A phenylalanine stood out in the site, at the end of a short hydrophobic stretch with lysines on either side. It belonged to the target, a PH domain-containing protein from Eubacteriales, and the binder was an antibody Fv. Every structure and binding outcome below was computed by a model rather than measured.

Target sequence: MGAQYVKEFNADLGELSLLAGGKHWKRFHASKIIKFQRTTGIKKILFFSKPVERIEVHVQGEDAPYIIEKGIIKDDFQWIVDVLKRFAEKNKVPFNE

Starting Fv: VH: QVQLVQSGAEVKKPGSSVKVSCKASGGSIRDFAISWVRQAPGQGLEWMGWIIPDIDATNYAQKFQGRVIITADESSNTAYMELNSLKSEDTAVYYCAKVPWEEWEDSGGSSGNAFDIWGQGTMVTVSS VL: DIVLTQTPLSLPVSLGDQASISCRSSQSLDDSDGEIELHWYLQKPGQSPKLLIYKVSNRASGVPDRFSGSGSGTDFTLKISRVEAEDLGVYFCSQVTSSGRYTFGAGTKLELK

Predicted complex (target, then binder):
Amino acid sequence: MGAQYVKEFNADLGELSLLAGGKHWKRFHASKIIKFQRTTGIKKILFFSKPVERIEVHVQGEDAPYIIEKGIIKDDFQWIVDVLKRFAEKNKVPFNE
Amino acid sequence: QVQLVQSGAEVKKPGSSVKVSCKASGGSIRDFAISWVRQAPGQGLEWMGWIIPDIDATNYAQKFQGRVIITADESSNTAYMELNSLKSEDTAVYYCAKVPWEEWEDSGGSSGNAFDIWGQGTMVTVSS
Amino acid sequence: DIVLTQTPLSLPVSLGDQASISCRSSQSLDDSDGEIELHWYLQKPGQSPKLLIYKVSNRASGVPDRFSGSGSGTDFTLKISRVEAEDLGVYFCSQVTSSGRYTFGAGTKLELK
């Protein structure tokens, strides 16, 4: 079970919807979301370096998080950060940086 | 755990082409590179090239430059190696192998650029 | 390209013997960061190669501690302290350059006398 990369999301009043992998949306009530974890770093592959910014969505009952990564998802990443911070605050879900 | 599963054995005539697939499971091909290595019967290992799908980069061994095309399709999580203008000397088992990314904030990485996971191999036989 | 020369090409042993396999590179593999991309693989009969040792001396996950690697510059060695039946097969050393180009040694077949 590897991490799943998110292509689209919707955060609406206590419910987070993620499109990851296929064409099927997965919907999560805020109470099922353990935390959001923002991380930054440098990914290295075969002597190439690439900066990486992402938000991990950790969900109860799932071993691997969903990954919202700058450059994979089409939306502006700062806007995504702002939306998810507001969702997390309103629904009392931790948002760690 | 990432696993790599390759397409089945092929018998080809000289002058034709072959395209071998390598499907990943347990992880996204965006998170690693796929390298292709072949082994002629009773012989050693010979590196052919790699692709890094995340940055759309390829590199080919000089011997195969112009004859090999390595591609990846993220939607099917599958890499491909196509070898053109086949000769009897191309009879070999063709392997795909994974190169992992290094840790994000650590320049040392866990296994460097070694091939940590290999596919099961695909026998390609070139005969008239 | 960097040529890796393995010796011996065939290494007959009895179970319980110590075994030593050499890999010599045509150029120094040292770099400015001190990370040497010299790796060892074991290919058991009828199987795909498996990573055994990476970056000269680091054992891959699940590899027993009877395997050890060492070396620097152009000279590298793989040692097996007590050979077991499951260790039989062909051992390959491999390197990758800073431009991402791989080569392999010709292999050393570890086999019973």
């Amino acid at each position: 079970m590897g991490a799943q990369y998110v292509k689209e999301f919707n955060a609406d009043l206590g419910e987070l919807s993620l499109l990851a992998g296929g064409k099927h949306w997965k919907r999560f009530h805020a109470s099922k979301i353990i935390k959001f974890q923002r991380t930054t770093g440098i990914k290295k592959i075969l002597f190439f370096s690439k900066p990486v910014e992402r938000i991990e969505v950790h969900v109860q009952g799932e071993d691997a998080p969903y990954i919202i990564e700058k450059g994979i998802i089409k939306d502006d990443f700062q806007w995504i950060v702002d939306v998810l911070k507001r969702f997390a605050e309103k629904n009392k879900v931790p948002f760690n940086e | 755990q990432v696993q790599l599963v390759q397409s089945g054995a092929e018998v080809k005539k000289p002058g034709s082409s072959v395209k071998v697939s390598c499907k990943a499971s347990g992880g996204s091909i965006r998170d690693f590179a796929i390298s292709w290595v072949r082994q002629a019967p009773g012989q050693g290992l010979e590196w052919m090239g790699w692709i890094i799908p995340d940055i759309d980069a390829t590199n080919y061994a000089q011997k195969f430059q112009g004859r090999v095309i390595i591609t990846a399709d993220e939607s099917s999580n599958t890499a491909y190696m196509e070898l053109n203008s086949l000769k009897s000397e191309d009879t070999a088992v063709y392997y795909c192998a994974k190169v992992p990314w290094e840790e994000w904030e650590d320049s040392g990485g866990s296994s460097g650029n070694a091939f940590d996971i290999w596919g099961q191999g695909t026998m390609v036989t070139v005969s008239s | 390209d960097i040529v890796l020369t393995q010796t011996p090409l065939s290494l007959p042993v009895s179970l319980g013997d110590q075994a030593s396999i050499s890999c010599r590179s045509s150029q120094s593999l040292d770099d400015s960061d001190g990370e040497i991309e010299l790796h060892w693989y074991l290919q058991k009969p009828g199987q795909s190669p498996k990573l055994l040792i990476y970056k000269v001396s680091n054992r891959a996950s699940g590899v027993p501690d009877r395997f050890s690697g060492s070396g620097s510059g152009t000279d590298f060695t793989l040692k097996i302290s007590r050979v077991e039946a499951e260790d039989l097969g062909v051992y390959f050393c491999s390197q990758v350059t800073s431009s991402g180009r791989y080569t392999f040694g010709a292999g050393t077949k570890l086999e019973l006398k």

Numbering ran sequentially along each chain, not by an antibody scheme. Antibody residues carry the label VH or VL. Each mutant was made from, and compared with, the best design so far, called the parent sequence.

## Mutant 1: VH R30Y

VH Arg30, in CDR-H1, lay against target Ile72 and close to the like charge of target Lys50. What R30Y did, in essence, was reduce predicted binding. The mutant could not be placed reliably on the target, so its contacts were unknown. Removing an apparent charge repulsion was evidently not enough to justify the swap.

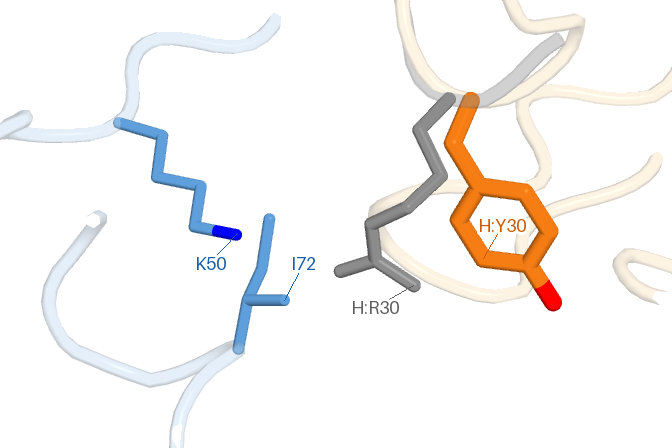
VH R30Y overlaid on the parent pose near target Lys50 and Ile72, with the old side chain gray, the new one orange and target residues blue. Here and below, any dashes link polar atoms that lie close in one sampled model; the text follows the consensus of the predictions, so the two can differ.

## Mutant 2: VH S107Y

VH Ser107, in CDR-H3, had no consistent contact with the target. In simulations of the complex, the S107Y mutant was predicted to bind less favorably than the parent sequence. No dependable pose emerged, and the contacts offered no explanation.

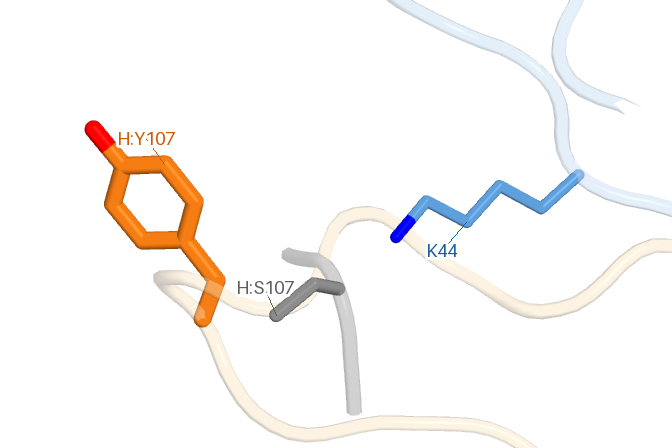
VH S107Y overlaid on the parent pose near target Lys44.

## Mutant 3: VH R30Y + I55V + S107T

R30Y returned alongside substitutions at VH Ile55, which rested on target Phe48 from CDR-H2, and at the noncontacting VH Ser107. On assessment, the mutant was predicted to underperform the parent sequence. Its placement was uncertain. R30Y had already fared poorly alone, so little could be concluded about the other two substitutions.

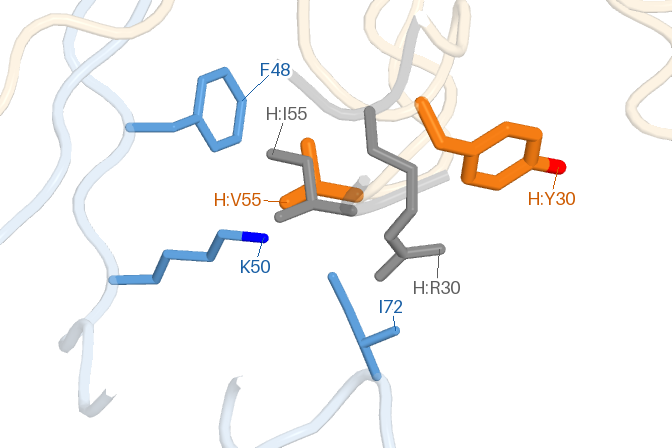
VH R30Y and I55V with target Phe48, Lys50 and Ile72.

## Mutant 4: VH I52W

VH Ile52, in CDR-H2, nestled against target Ile45, Leu46 and Phe48. The computed affinity conferred by I52W trailed that of the parent sequence. The model found no convincing pose. An indole ring may simply have been too large for a position already close against the hydrophobic stretch.

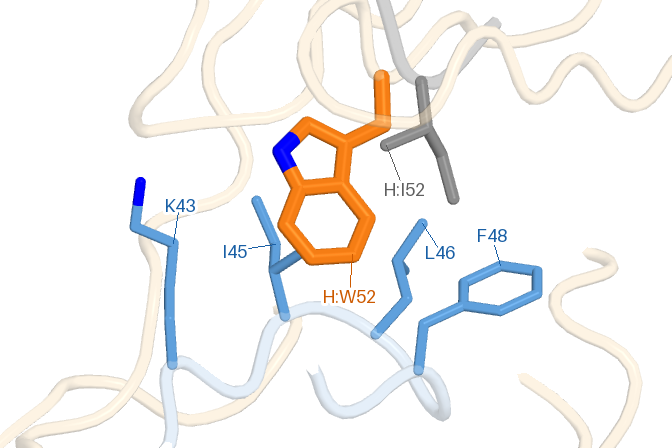
VH I52W with target Lys43, Ile45, Leu46 and Phe48.

## Mutant 5: VH E102Y

VH Glu102, in CDR-H3, leaned on target Lys44 and shared a backbone-to-backbone hydrogen bond with it. When E102Y was put into the binder, predicted affinity fell. The binding geometry was unresolved. Tyrosine can make the same backbone bond, so the contacts did not explain why it fared badly in this parent sequence.

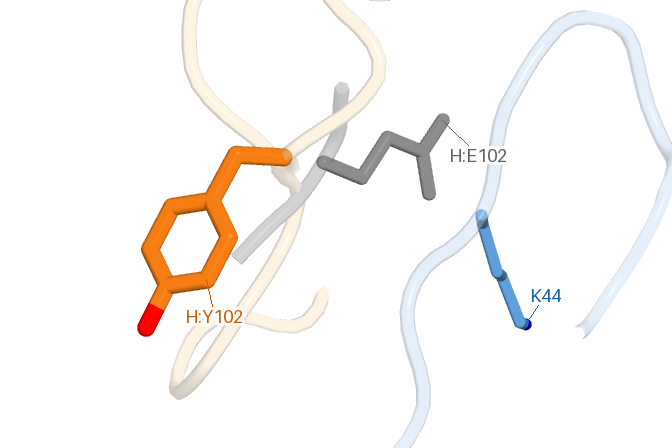
VH E102Y overlaid on the parent pose near target Lys44.

## Mutant 6: VH S28G

VH Ser28, in CDR-H1, only grazed target Tyr5. The effect of S28G was to weaken modelled binding, and it left no trustworthy pose. So light a contact hardly accounted for this, though glycine may have made the loop more flexible.

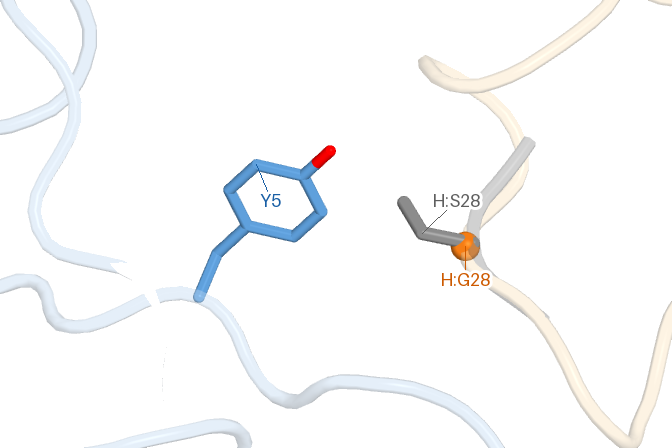
VH S28G overlaid on the parent pose near target Tyr5.

## Mutant 7: VH I55W + W104D + S107Q

VH Ile55 touched target Phe48, and VH Ser107 had no stable partner. VH Trp104, in CDR-H3, covered target Thr40, Gly41, Val52 and Arg54 and bonded through its backbone to target Ile42. In simulations, this mutant was predicted to bind less favorably than the parent sequence, with no clear docking position. Trading the broad tryptophan surface for a small charged side chain was a plausible cause, but the substitutions could not be separated.

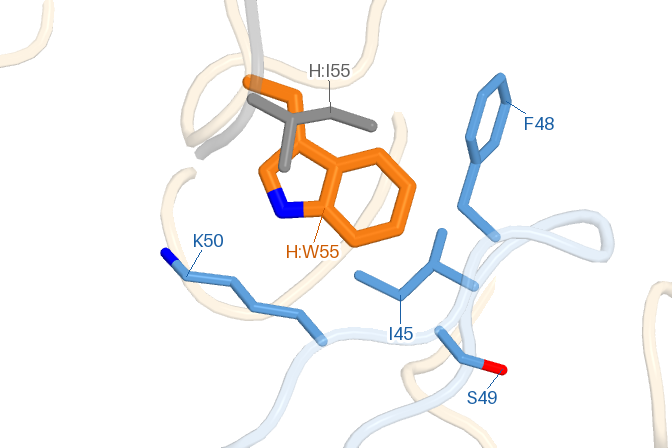
VH I55W overlaid on the parent pose near target Ile45, Phe48, Ser49 and Lys50.

## Mutant 8: VH I55F

The only partner of VH Ile55 was target Phe48. Assessed alone, I55F was predicted to outperform the parent sequence and was carried forward.

VH Phe55 kept that contact and reached target Ile45, Ser49 and Lys50 too. Elsewhere, VH Asp31 gained a salt bridge to target Lys43, and VH Ala57 settled against target Phe48. The flat, nonpolar ring probably covered more of this surface than isoleucine could, helping to seat the neighboring loops.

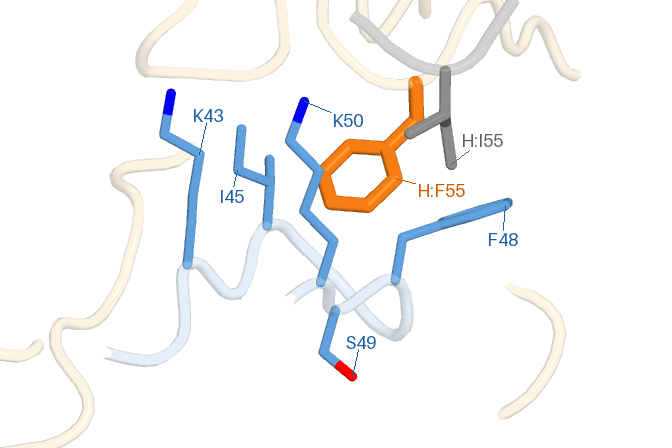
VH I55F with target Lys43, Ile45, Phe48, Ser49 and Lys50.

## Mutant 9: VH R30F

VH Arg30 now lay against target Tyr5 as well as Ile72, still near target Lys50. The predicted affinity conferred by R30F fell far short of that of the parent sequence. No reliable complex was obtained. With both tyrosine and phenylalanine disfavored, the position seemed to suit a long, flexible side chain with a polar tip better than a rigid ring.

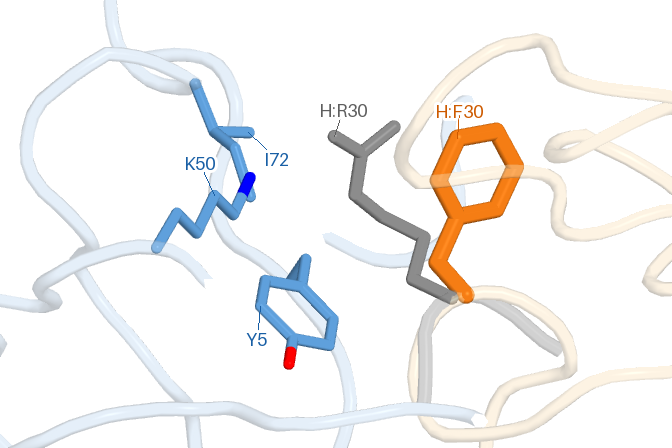
VH R30F overlaid on the parent pose near target Tyr5, Lys50 and Ile72.

## Mutant 10: VH V99N

VH Val99, at the base of CDR-H3, pressed on target Leu46. With V99N in the binder, computed affinity rose, and the mutant became the parent sequence.

VH Asn99 only brushed target Ile45 and Leu46, so direct contacts did not explain the gain. A polar side chain here might have favored a useful loop shape.

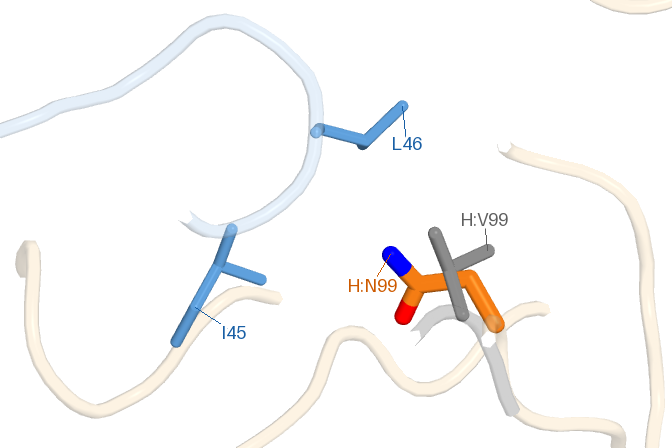
VH V99N with target Ile45 and Leu46.

## Mutant 11: VH I52V + E102Y + G109S

VH Ile52 contacted target Ile45, Leu46 and Phe48, VH Glu102 held its backbone bond to target Lys44, and VH Gly109, in CDR-H3, had no lasting contact. What the combination did was boost predicted binding, and all three substitutions were kept.

VH Val52 retained target Ile45 and Phe48 but no longer reached Leu46, while VH Ser109 remained unengaged. VH Tyr102 gave up the backbone bond, lay on target Lys43 and Ile45, and hydrogen-bonded to target Arg54. VH Trp104 added packing on target Ile42 and Lys43, VH Glu105 gained a backbone bond to target Ile42, and VH Asp54 stopped packing on target Lys43.

CDR-H3 appeared to have shifted along the target strand. No single substitution could be credited, but since E102Y alone had been unfavorable earlier, its effect seemed to depend on the surrounding sequence.

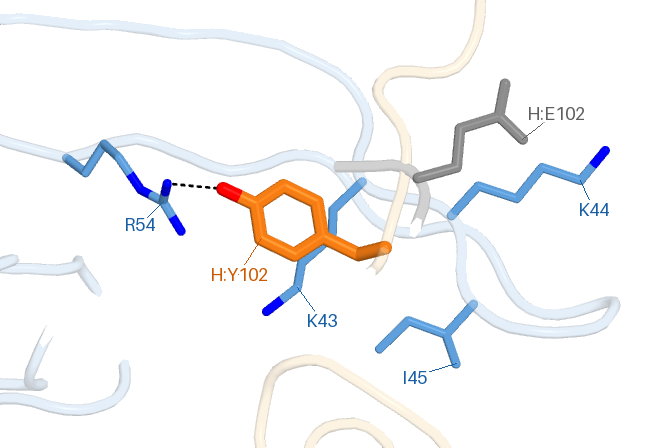
VH E102Y with target Lys43, Lys44, Ile45 and Arg54.

## Mutant 12: VH E105I

VH Glu105 rested on target Ile42, and their backbones were hydrogen-bonded. In simulations, the E105I mutant was predicted to bind about as favorably as the parent sequence, which was retained. VH Ile105 preserved both interactions, suggesting that the main chain mattered more here than the charge.

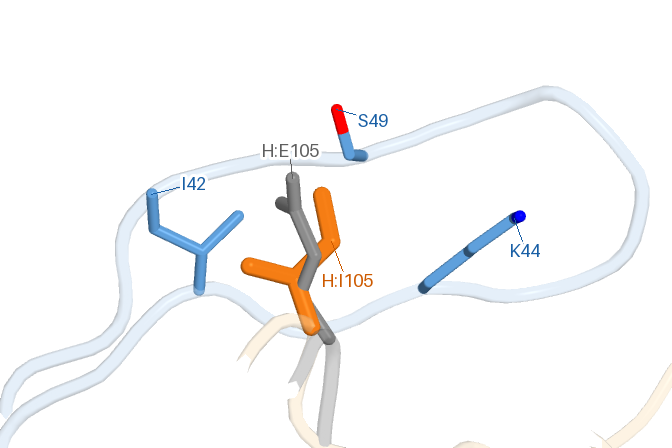
VH E105I with target Ile42, Lys44 and Ser49.

## Mutant 13: VH F55Y

VH Phe55 spanned target Ile45, Phe48, Ser49 and Lys50. When assessed, F55Y underperformed the parent sequence in predicted binding.

VH Tyr55 stayed on target Phe48 and Lys50 and hydrogen-bonded to the backbone of target Ser49, but lost target Ile45. Backbone hydrogen bonds from VH Arg30 to target Lys43 and from VH Asp54 to target Lys50 also disappeared, though VH Arg30 moved clear of the Lys50 charge. Accommodating the hydroxyl probably displaced the ring and its neighbors, costing more than the new bond returned.

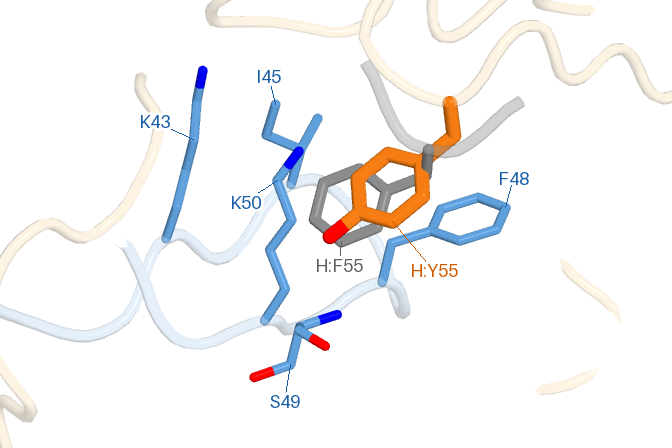
VH F55Y with target Lys43, Ile45, Phe48, Ser49 and Lys50.

## Mutant 14: VH Y102P

VH Tyr102 lay across target Lys43 and Ile45 and hydrogen-bonded to target Arg54. The modelled affinity conferred by Y102P was below that of the parent sequence.

VH Pro102 kept the packing but not the hydrogen bond, and VH Arg30 lost its backbone bond to target Lys43. In this arrangement, tyrosine's reach and hydroxyl probably helped, although proline's backbone constraint could also have hurt.

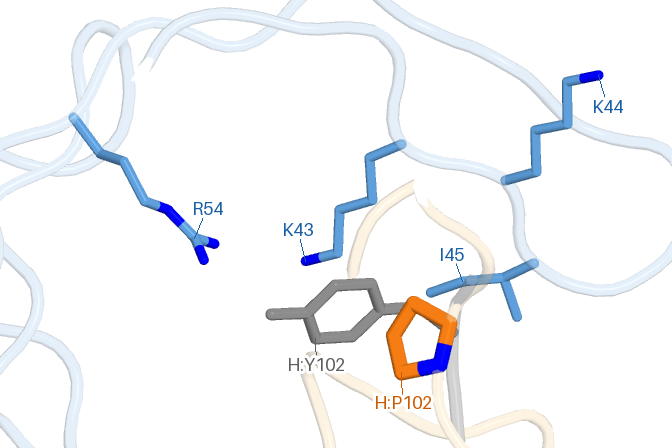
VH Y102P with target Lys43, Lys44, Ile45 and Arg54.

## Mutant 15: VH A33Y

VH Ala33, in CDR-H1, sat against target Leu46. When A33Y was introduced, expected affinity dropped. VH Tyr33 touched target Ile45 as well as Leu46, so lost contacts were not the explanation. The ring may have crowded a space that suited a methyl group.

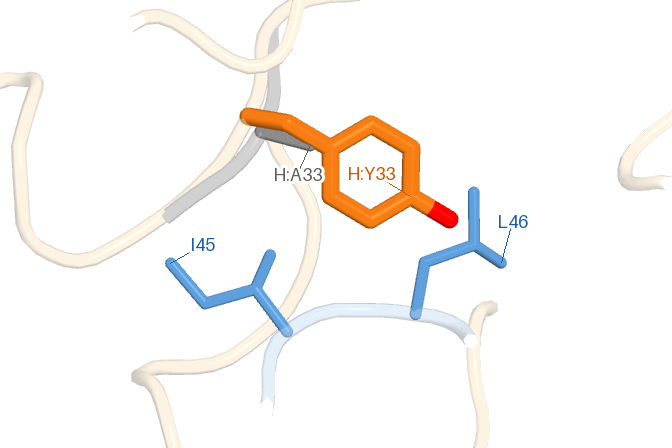
VH A33Y with target Ile45 and Leu46.

## Mutant 16: VH W104Y

VH Trp104 stretched over target Gly41, Ile42, Lys43, Val52 and Arg54. What W104Y did was lower predicted binding.

VH Tyr104 held no persistent contact. VH Tyr102 lost target Ile45 and Arg54, and VH Asp54 lost its backbone bond to target Lys50. A new salt bridge from VH Glu103 to target Arg54 did not compensate. The larger indole probably anchored this part of the loop in a way the phenol could not.

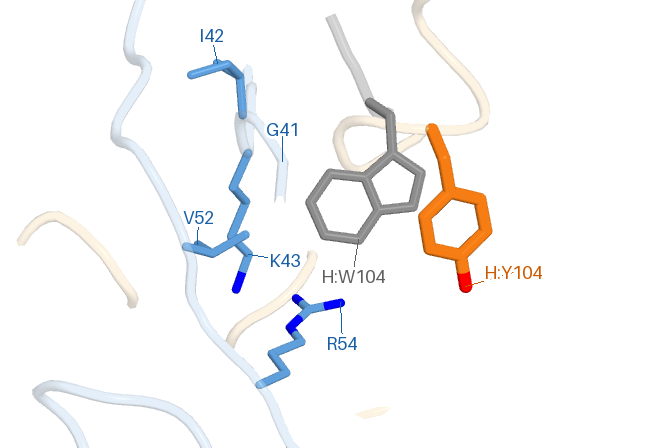
VH W104Y with target Gly41, Ile42, Lys43, Val52 and Arg54.

## The final design and what the target favored

The best design was mutant 11, carrying VH I52V + I55F + V99N + E102Y + G109S. Its interface was modelled with confidence, and its predicted binding was far better than at the start.

Final Fv: VH: QVQLVQSGAEVKKPGSSVKVSCKASGGSIRDFAISWVRQAPGQGLEWMGWIVPDFDATNYAQKFQGRVIITADESSNTAYMELNSLKSEDTAVYYCAKNPWYEWEDSGSSSGNAFDIWGQGTMVTVSS VL: DIVLTQTPLSLPVSLGDQASISCRSSQSLDDSDGEIELHWYLQKPGQSPKLLIYKVSNRASGVPDRFSGSGSGTDFTLKISRVEAEDLGVYFCSQVTSSGRYTFGAGTKLELK

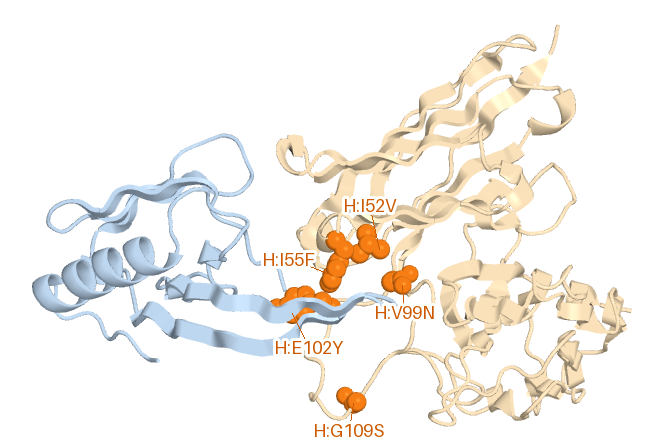
The final complex, with the target pale blue, the binder pale orange and side chains that differ from the start as orange spheres.

The predictions favored nonpolar cover for target Ile45 through Phe48: phenylalanine at VH 55, a compact aliphatic residue at VH 52 and alanine at VH 33. VH Trp50, VH Asn113 and VL Val96 also packed here but were never varied. Asparagine was preferred to valine at VH 99, for unclear reasons.

Along the target strand from Gly41 to Lys44, the model favored tryptophan at VH 104 and, in the final context, tyrosine at VH 102 reaching target Arg54. VH Glu103 and Glu105 paired with that strand through their backbones, and the latter tolerated isoleucine.

Around the edge, VH Asp31, Asp54 and Glu74 formed salt bridges with target Lys43, Lys50 and Lys7 between them, while arginine remained preferred at VH 30 despite the nearby positive charges.

The predictions argued against rings at VH 30, bulky aromatics at VH 33, 52 and 107, glycine at VH 28, a hydroxyl on the VH 55 ring, proline at VH 102 and a smaller ring at VH 104. A new hydrogen bond or salt bridge did not pay in the model when it came with the loss of established packing.